Reading a nanobody interface one side chain at a time

The target is an HTH LytTR-type domain-containing protein from Arcticibacterium luteifluviistationis, or possibly one domain of it: MKILNQPKFLNQTEPSMISHLQASSNYTVLTMKNGKKLISAYHLKTFEILFSDEDFIRINRANLVNSSFIKRTVLSDHGIYIQLKNKEEILIPRRRKAMLQEKYPNLFTTSQTTL

The starting binder is a nanobody of 126 residues: QVQLVESGGGLVQAGDSLRLSCAASGRILSHYIMAWFRQAPGKEREFVAAIVWGGDGAYYADSVRGRFTISKDNAKNTVNLRMNSLKSEDTAIYYCAAVSNGFLDTNDPLDSVDYWGQGTQVTVSS

Residues are numbered sequentially along each chain, not by an antibody scheme. None of these binders has been made or tested, and all structures and effects on binding are computed.

The site centres on a target strand running from Lys36 to Ser40, followed by the loop residues Ala41 and Tyr42. The nanobody's CDR3 lies along this stretch, with Gly102, Leu104 and Thr106 forming backbone hydrogen bonds to the target's Ala41, Ile39 and Lys37, respectively. Binder Phe103 sits among target Pro7, Phe9, Ser40, Tyr42 and Phe47. CDR1 meets the target's Ile39 and Tyr42, while CDR2 meets its Tyr27, Ile39 and Ala41. Each mutant is built on the current lead and compared with it, beginning with the starting design.

The first mutant carries Leu110→Glu in CDR3, and its predicted affinity is essentially unchanged. Neither side chain keeps a steady contact with the target, which probably explains why a charge can stand in for a hydrocarbon here. Elsewhere, binder Ile33 picks up target Ser40 and binder Tyr59 picks up target Tyr27, with no net benefit. Leu110 stays.

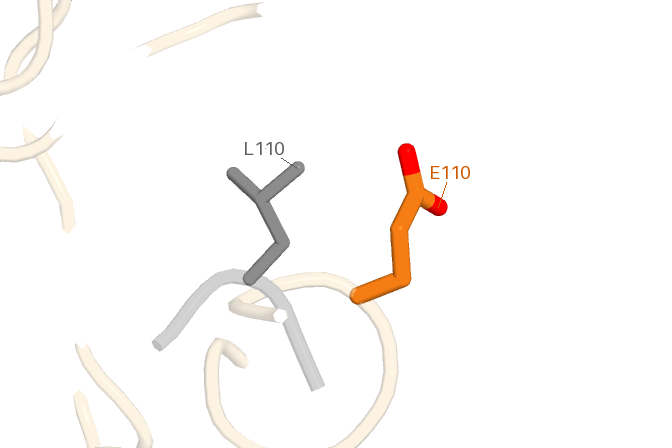
Leu110→Glu is shown with the old binder laid onto the new pose, the old side chain gray and the new one orange; target residues, blue in close-ups, are too distant to appear here. Each close-up shows one of several predicted models, with close polar atoms joined by dashes; the text follows the consensus of the predictions, so the two can differ.

Gly57→Leu, in CDR2, makes predicted affinity much lower. The glycine only grazes the target's Ser25, Asn26 and Tyr27, and with leucine the nanobody can no longer be placed reliably. A bulky side chain may not fit so close to the target, or the loop may need glycine's backbone freedom.

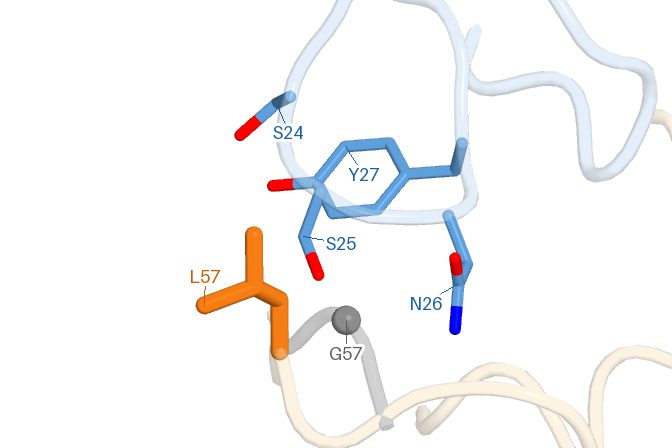
Gly57→Leu is shown beside target Ser24, Ser25, Asn26 and Tyr27.

With Val52→Leu, also in CDR2, predicted affinity is lower. Valine rests against target Tyr27 and Ala41, whereas the mutant's binding position is too uncertain for its contacts to be read. Both residues are hydrophobic, so the likely difficulty is leucine's extra length or different branching.

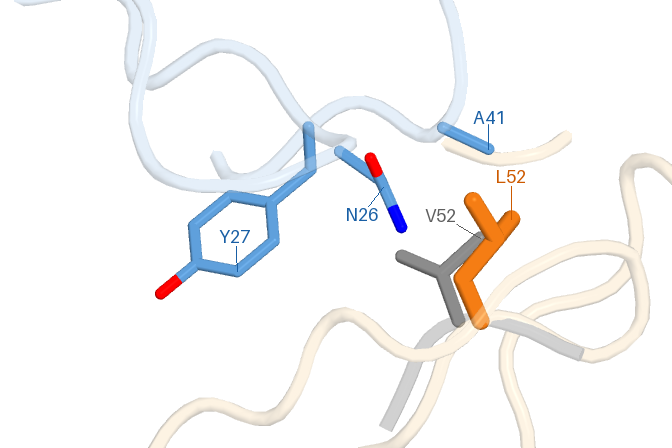
Val52→Leu appears with target Asn26, Tyr27 and Ala41.

The CDR3 replacement Leu104→Phe lowers predicted affinity. Leucine both pairs its backbone with target Ile39 and leans against that residue. The phenylalanine mutant has no well-defined bound arrangement; perhaps a broad, rigid ring is hard to accommodate where the two backbones run together.

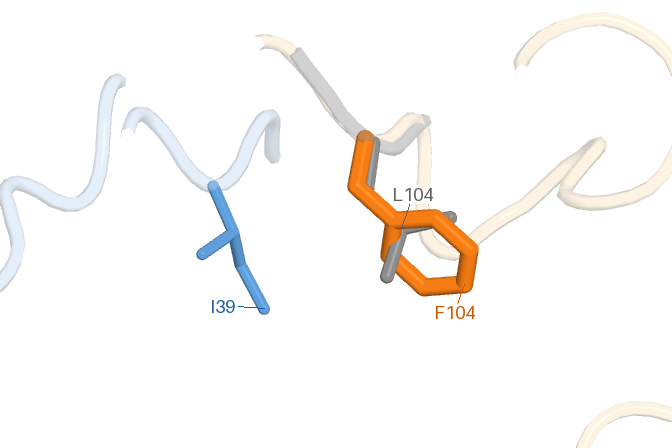
Leu104→Phe is drawn next to target Ile39.

Asp105→Asn leaves predicted affinity about where it was. The amide removes a negative charge while preserving the shape, and it lies against target Leu38 as aspartate does. Binder Thr106 loses its hydrogen bonds to the backbone of target Lys37, while the backbone of binder Gly57 gains one to target Asn26. These shifts may offset each other, and the replacement is not kept.

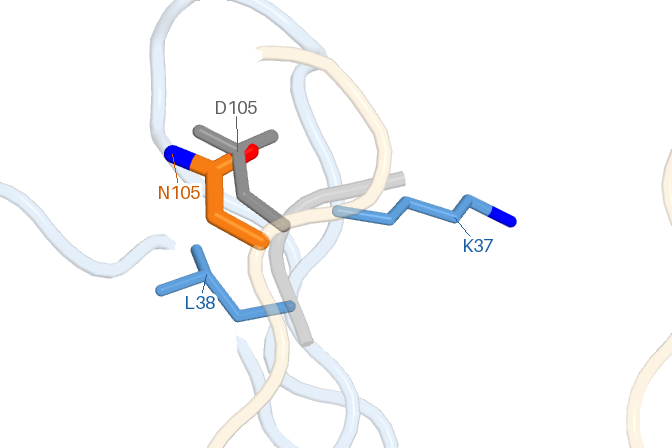
Asp105→Asn is shown with target Lys37 and Leu38.

For Leu104→Ile, predicted affinity comes out lower. Leucine's backbone pairing and side-chain contact with target Ile39 give way to a complex whose geometry is uncertain. Isoleucine is the same size but branches closer to the backbone. Together with the phenylalanine result, this suggests that the position depends on leucine's particular shape.

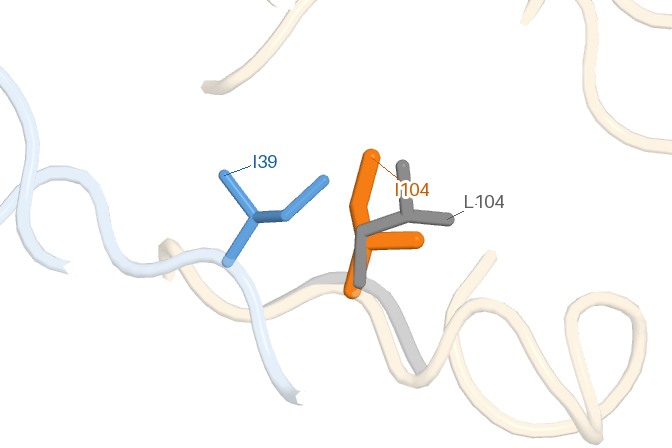
Leu104→Ile appears alongside target Ile39.

Asn101→Asp, in CDR3, gives much higher predicted affinity. Asparagine only brushes target Tyr42, but aspartate settles against target Pro7 and Lys8. Since the two side chains are almost the same shape, charge is the likely cause: a carboxylate may be drawn toward the positive lysine, and it is a good acceptor for backbone NH groups near the start of a helix. This mutant becomes the current lead.

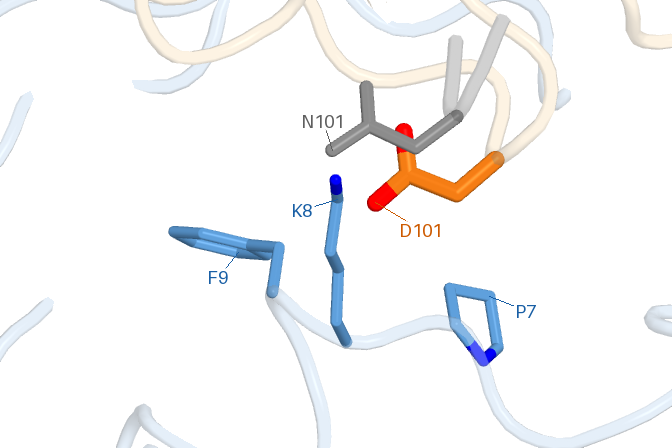
Asn101→Asp is shown with target Pro7, Lys8 and Phe9.

On that background, Gly57→Ala lowers predicted affinity. Alanine presses against target Asn26 and Tyr27, which glycine merely skims, so closer contact is not automatically useful. With both a methyl group and leucine disfavored, the position seems to need glycine's small size or flexibility.

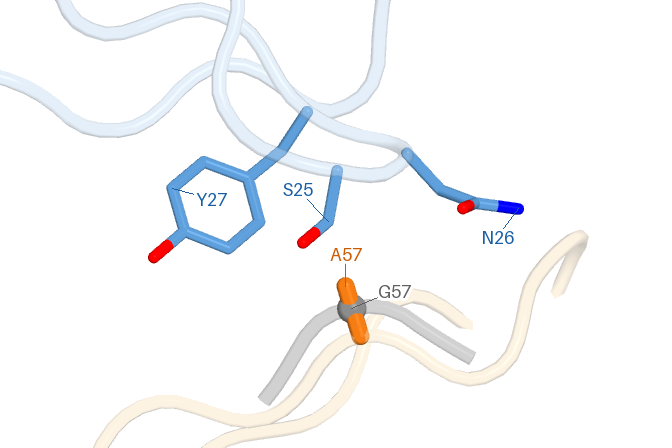
Gly57→Ala is drawn beside target Ser25, Asn26 and Tyr27.

The Asp101→Ser mutant has lower predicted affinity than the current lead. Serine gives up the contacts with target Pro7 and Lys8 and makes only a glancing approach to Tyr42, much as asparagine does. A small polar group apparently cannot substitute for the carboxylate.

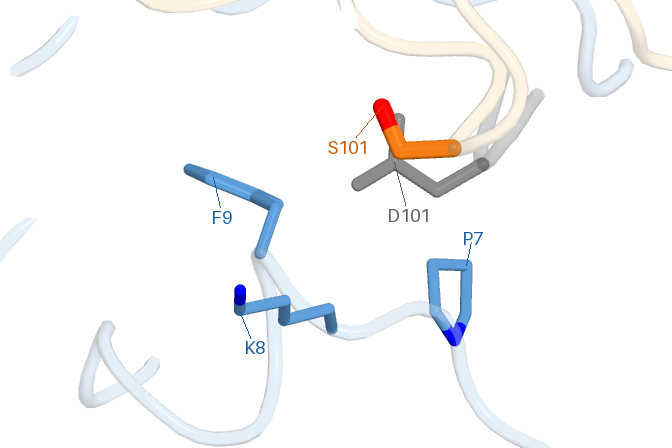
Asp101→Ser appears with target Pro7, Lys8 and Phe9.

Further along CDR3, Asp111→Gly makes no appreciable difference to predicted affinity. This aspartate is only just within reach of target Lys8, and glycine has no lasting contact at all. An acid that is merely near a lysine seems to contribute little. The current lead keeps Asp111.

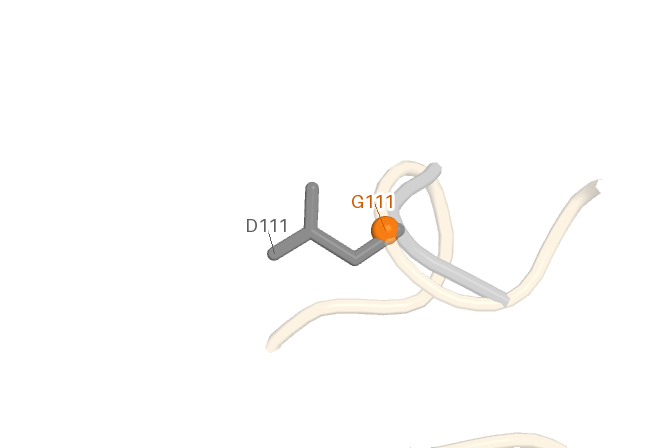
Asp111→Gly is shown with no target residue close enough to draw.

With Asp101→Tyr, predicted affinity is much lower. Tyrosine still meets target Pro7 but loses Lys8, and its neighbours are disturbed: binder Phe103 parts from target Pro7 and Leu30, and binder Thr106 loses its backbone pairing with target Lys37. New hydrogen bonds from the CDR2 backbone to target Asn26 and Tyr27, and a contact between binder Ile33 and target Ser40, do not compensate. The large ring probably shifts CDR3 in addition to removing the charge.

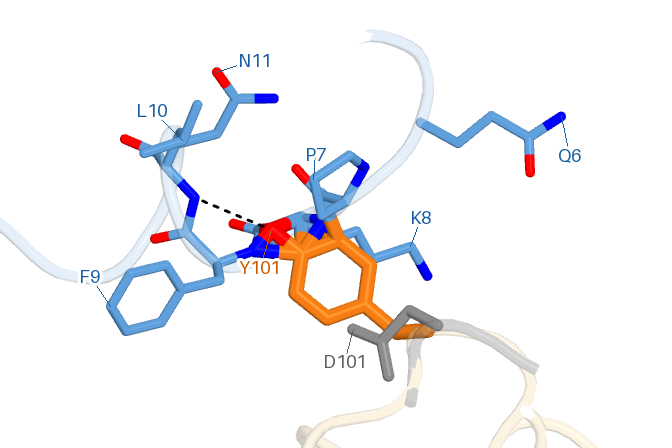
Asp101→Tyr is drawn with the target stretch from Gln6 to Asn11.

Asp105→Ser gives higher predicted affinity. Serine lies against target Leu38 just as aspartate does, so the contacts do not explain the gain. Its smaller size may matter, since removing the charge with asparagine makes no difference, although that comparison comes from a binder without Asp101. The current lead now carries Asn101→Asp + Asp105→Ser.

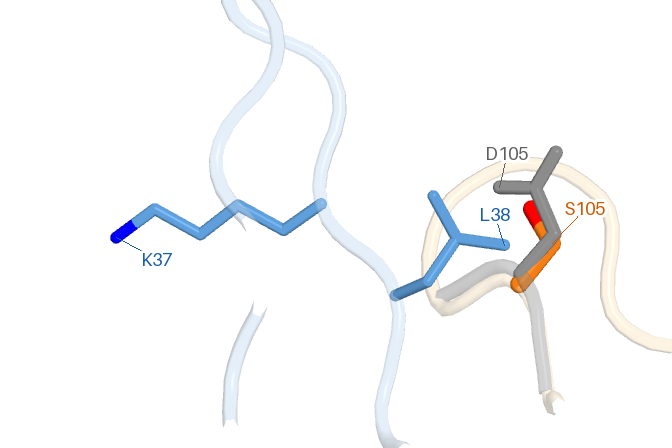
Asp105→Ser is shown beside target Lys37 and Leu38.

Back in CDR2, Val52→Tyr leaves predicted affinity much lower. Either residue contacts target Ala41, but the surrounding interface rearranges. Binder Thr106 loses a hydrogen bond to the backbone of target Lys37, and binder Asn107 comes away from target Lys36. Meanwhile, binder Ile33 and Gly102 gain contacts with target Ser40, and binder Tyr59 with target Tyr27. The ring may tilt the nanobody enough to loosen the far end of the paired strand.

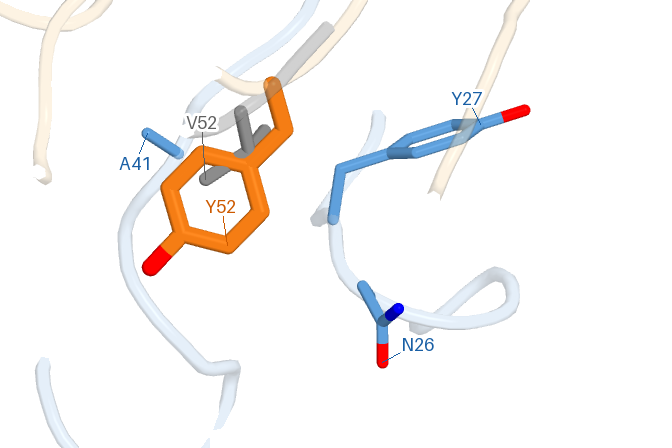
Val52→Tyr appears beside target Asn26, Tyr27 and Ala41.

Shrinking the same side chain, with Val52→Ala, also lowers predicted affinity. Alanine scarcely reaches target Ala41, and a new hydrogen bond from the backbone of binder Gly102 to target Ser40 does not make up the loss. With leucine and tyrosine apparently too large and alanine too small, valine looks well matched to the space.

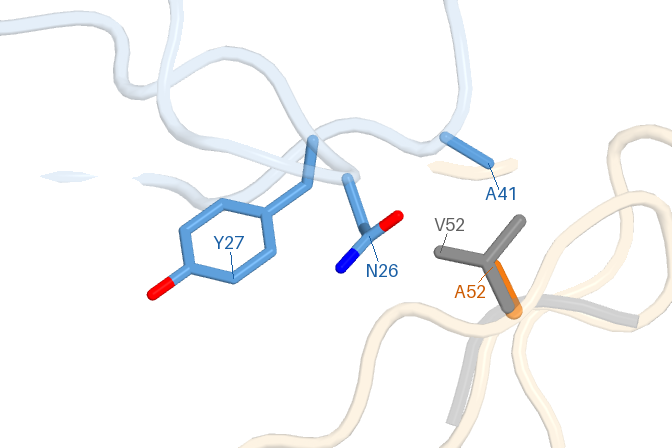
Val52→Ala is shown with target Asn26, Tyr27 and Ala41.

Predicted affinity holds about level with Asp56→Leu. Both side chains have only marginal contact with target Asn26, which may be why so large a change in chemistry matters so little, even next to the sensitive binder Gly57. The replacement is not carried forward.

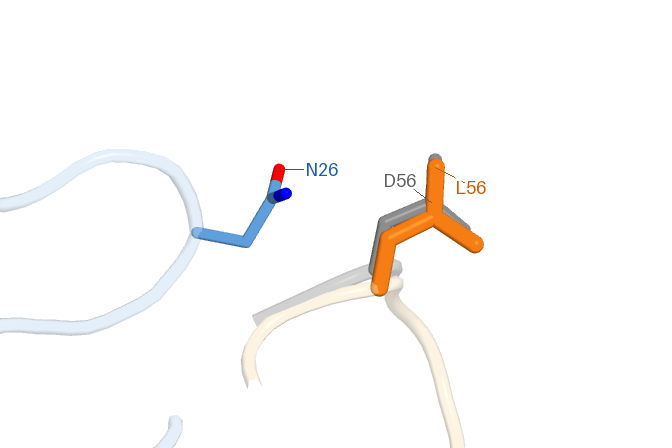
Asp56→Leu is drawn near target Asn26.

In CDR1, Ile33→Met results in lower predicted affinity. Isoleucine spans target Ile39 and Ala41, while methionine keeps only Ile39. The hydrogen bond that binder Asp101 makes to the backbone of target Lys8 in the current lead also disappears. A compact, branched side chain probably covers this hydrophobic patch better than a long, flexible one.

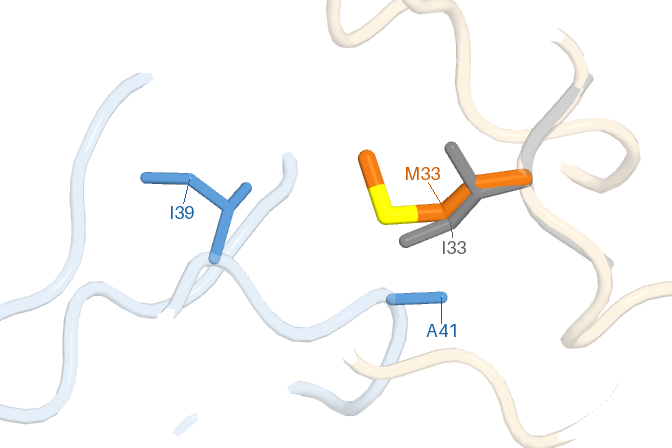
Ile33→Met appears with target Ile39 and Ala41.

Asp101→Thr lowers predicted affinity. In place of aspartate's contact with target Pro7 and hydrogen bond to the Lys8 backbone, threonine offers only a light touch on Tyr42. The salt bridge between binder Asp114 and target Lys8 is lost too, suggesting that Asp101 helps position the lysine for another partner.

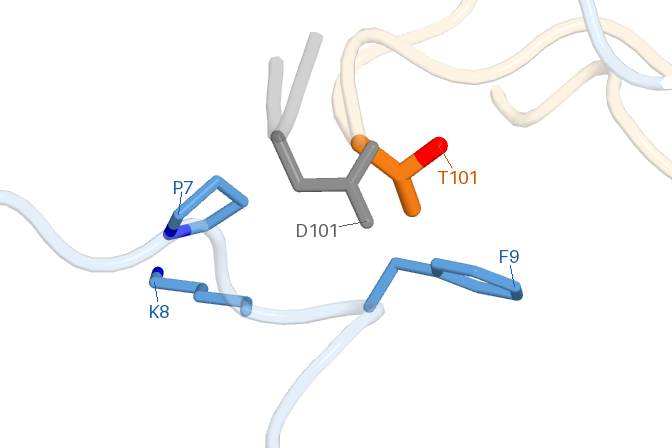
Asp101→Thr is shown beside target Pro7, Lys8 and Phe9.

The CDR1 mutant His31→Gln has about the same predicted affinity as the current lead. Glutamine rests on target Tyr42 as histidine does, so this contact does not appear to require a ring. His31 is retained.

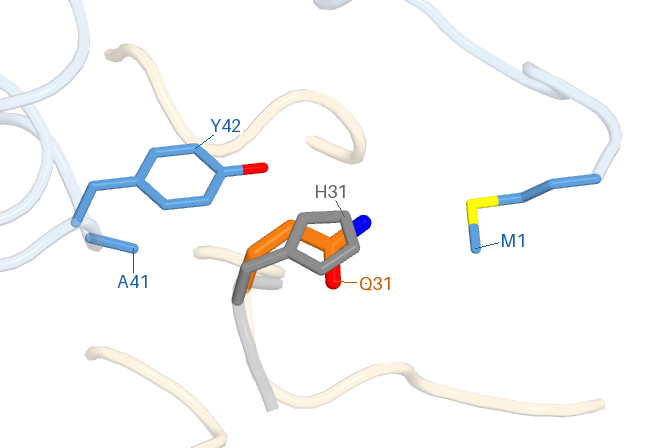
His31→Gln is drawn with target Met1, Ala41 and Tyr42.

The best design overall carries Asn101→Asp + Asp105→Ser. Its predicted affinity is much higher than that of the starting nanobody, and its interface is modelled with confidence.

Its sequence is: QVQLVESGGGLVQAGDSLRLSCAASGRILSHYIMAWFRQAPGKEREFVAAIVWGGDGAYYADSVRGRFTISKDNAKNTVNLRMNSLKSEDTAIYYCAAVSDGFLSTNDPLDSVDYWGQGTQVTVSS

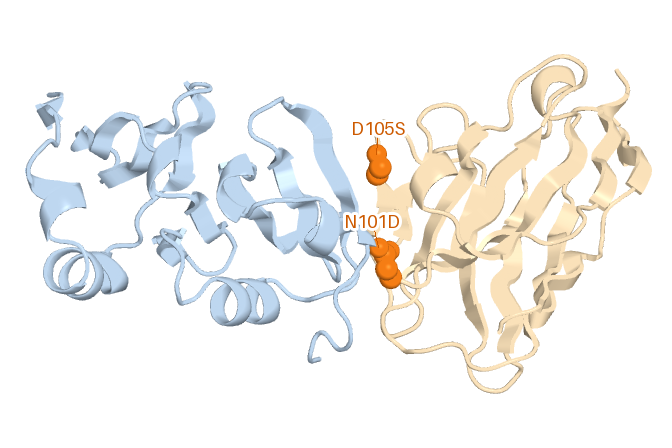
The whole final complex is shown with the target pale blue, the binder pale orange, and the changed side chains, Asp101 and Ser105, as orange spheres.

For this target, the predictions favor a CDR3 that pairs its backbone with target Lys37, Ile39 and Ala41 through binder Thr106, Leu104 and Gly102. Leucine is preferred at 104 over isoleucine or phenylalanine, and a small serine suits 105, against target Leu38. The clearest gain comes from aspartate at 101, beside target Pro7 and Lys8, where asparagine, serine, threonine and tyrosine all fall short.

In the final model, binder Phe103 also occupies a largely hydrophobic cluster that includes target Pro7, Phe9, Leu10, Leu30, Tyr42 and Phe47, while binder Asp108 and Asp114 form salt bridges with target Lys36 and Lys8, respectively. No mutant alters these binder residues, so the case for an aromatic ring and flanking acids rests on their contacts alone.

Around CDR3, the predictions favor compact, branched hydrophobic side chains: binder Ile33 against target Ile39 and Ala41, and binder Val52 against target Ala41. Binder position 57 is best left as glycine, while 31, 56, 110 and 111 accept the replacements tried without gaining from them. The changes to avoid are resizing Val52, reshaping Ile33 or Leu104, removing the carboxylate at 101 and, above all, placing a bulky side chain at 52, 57 or 101.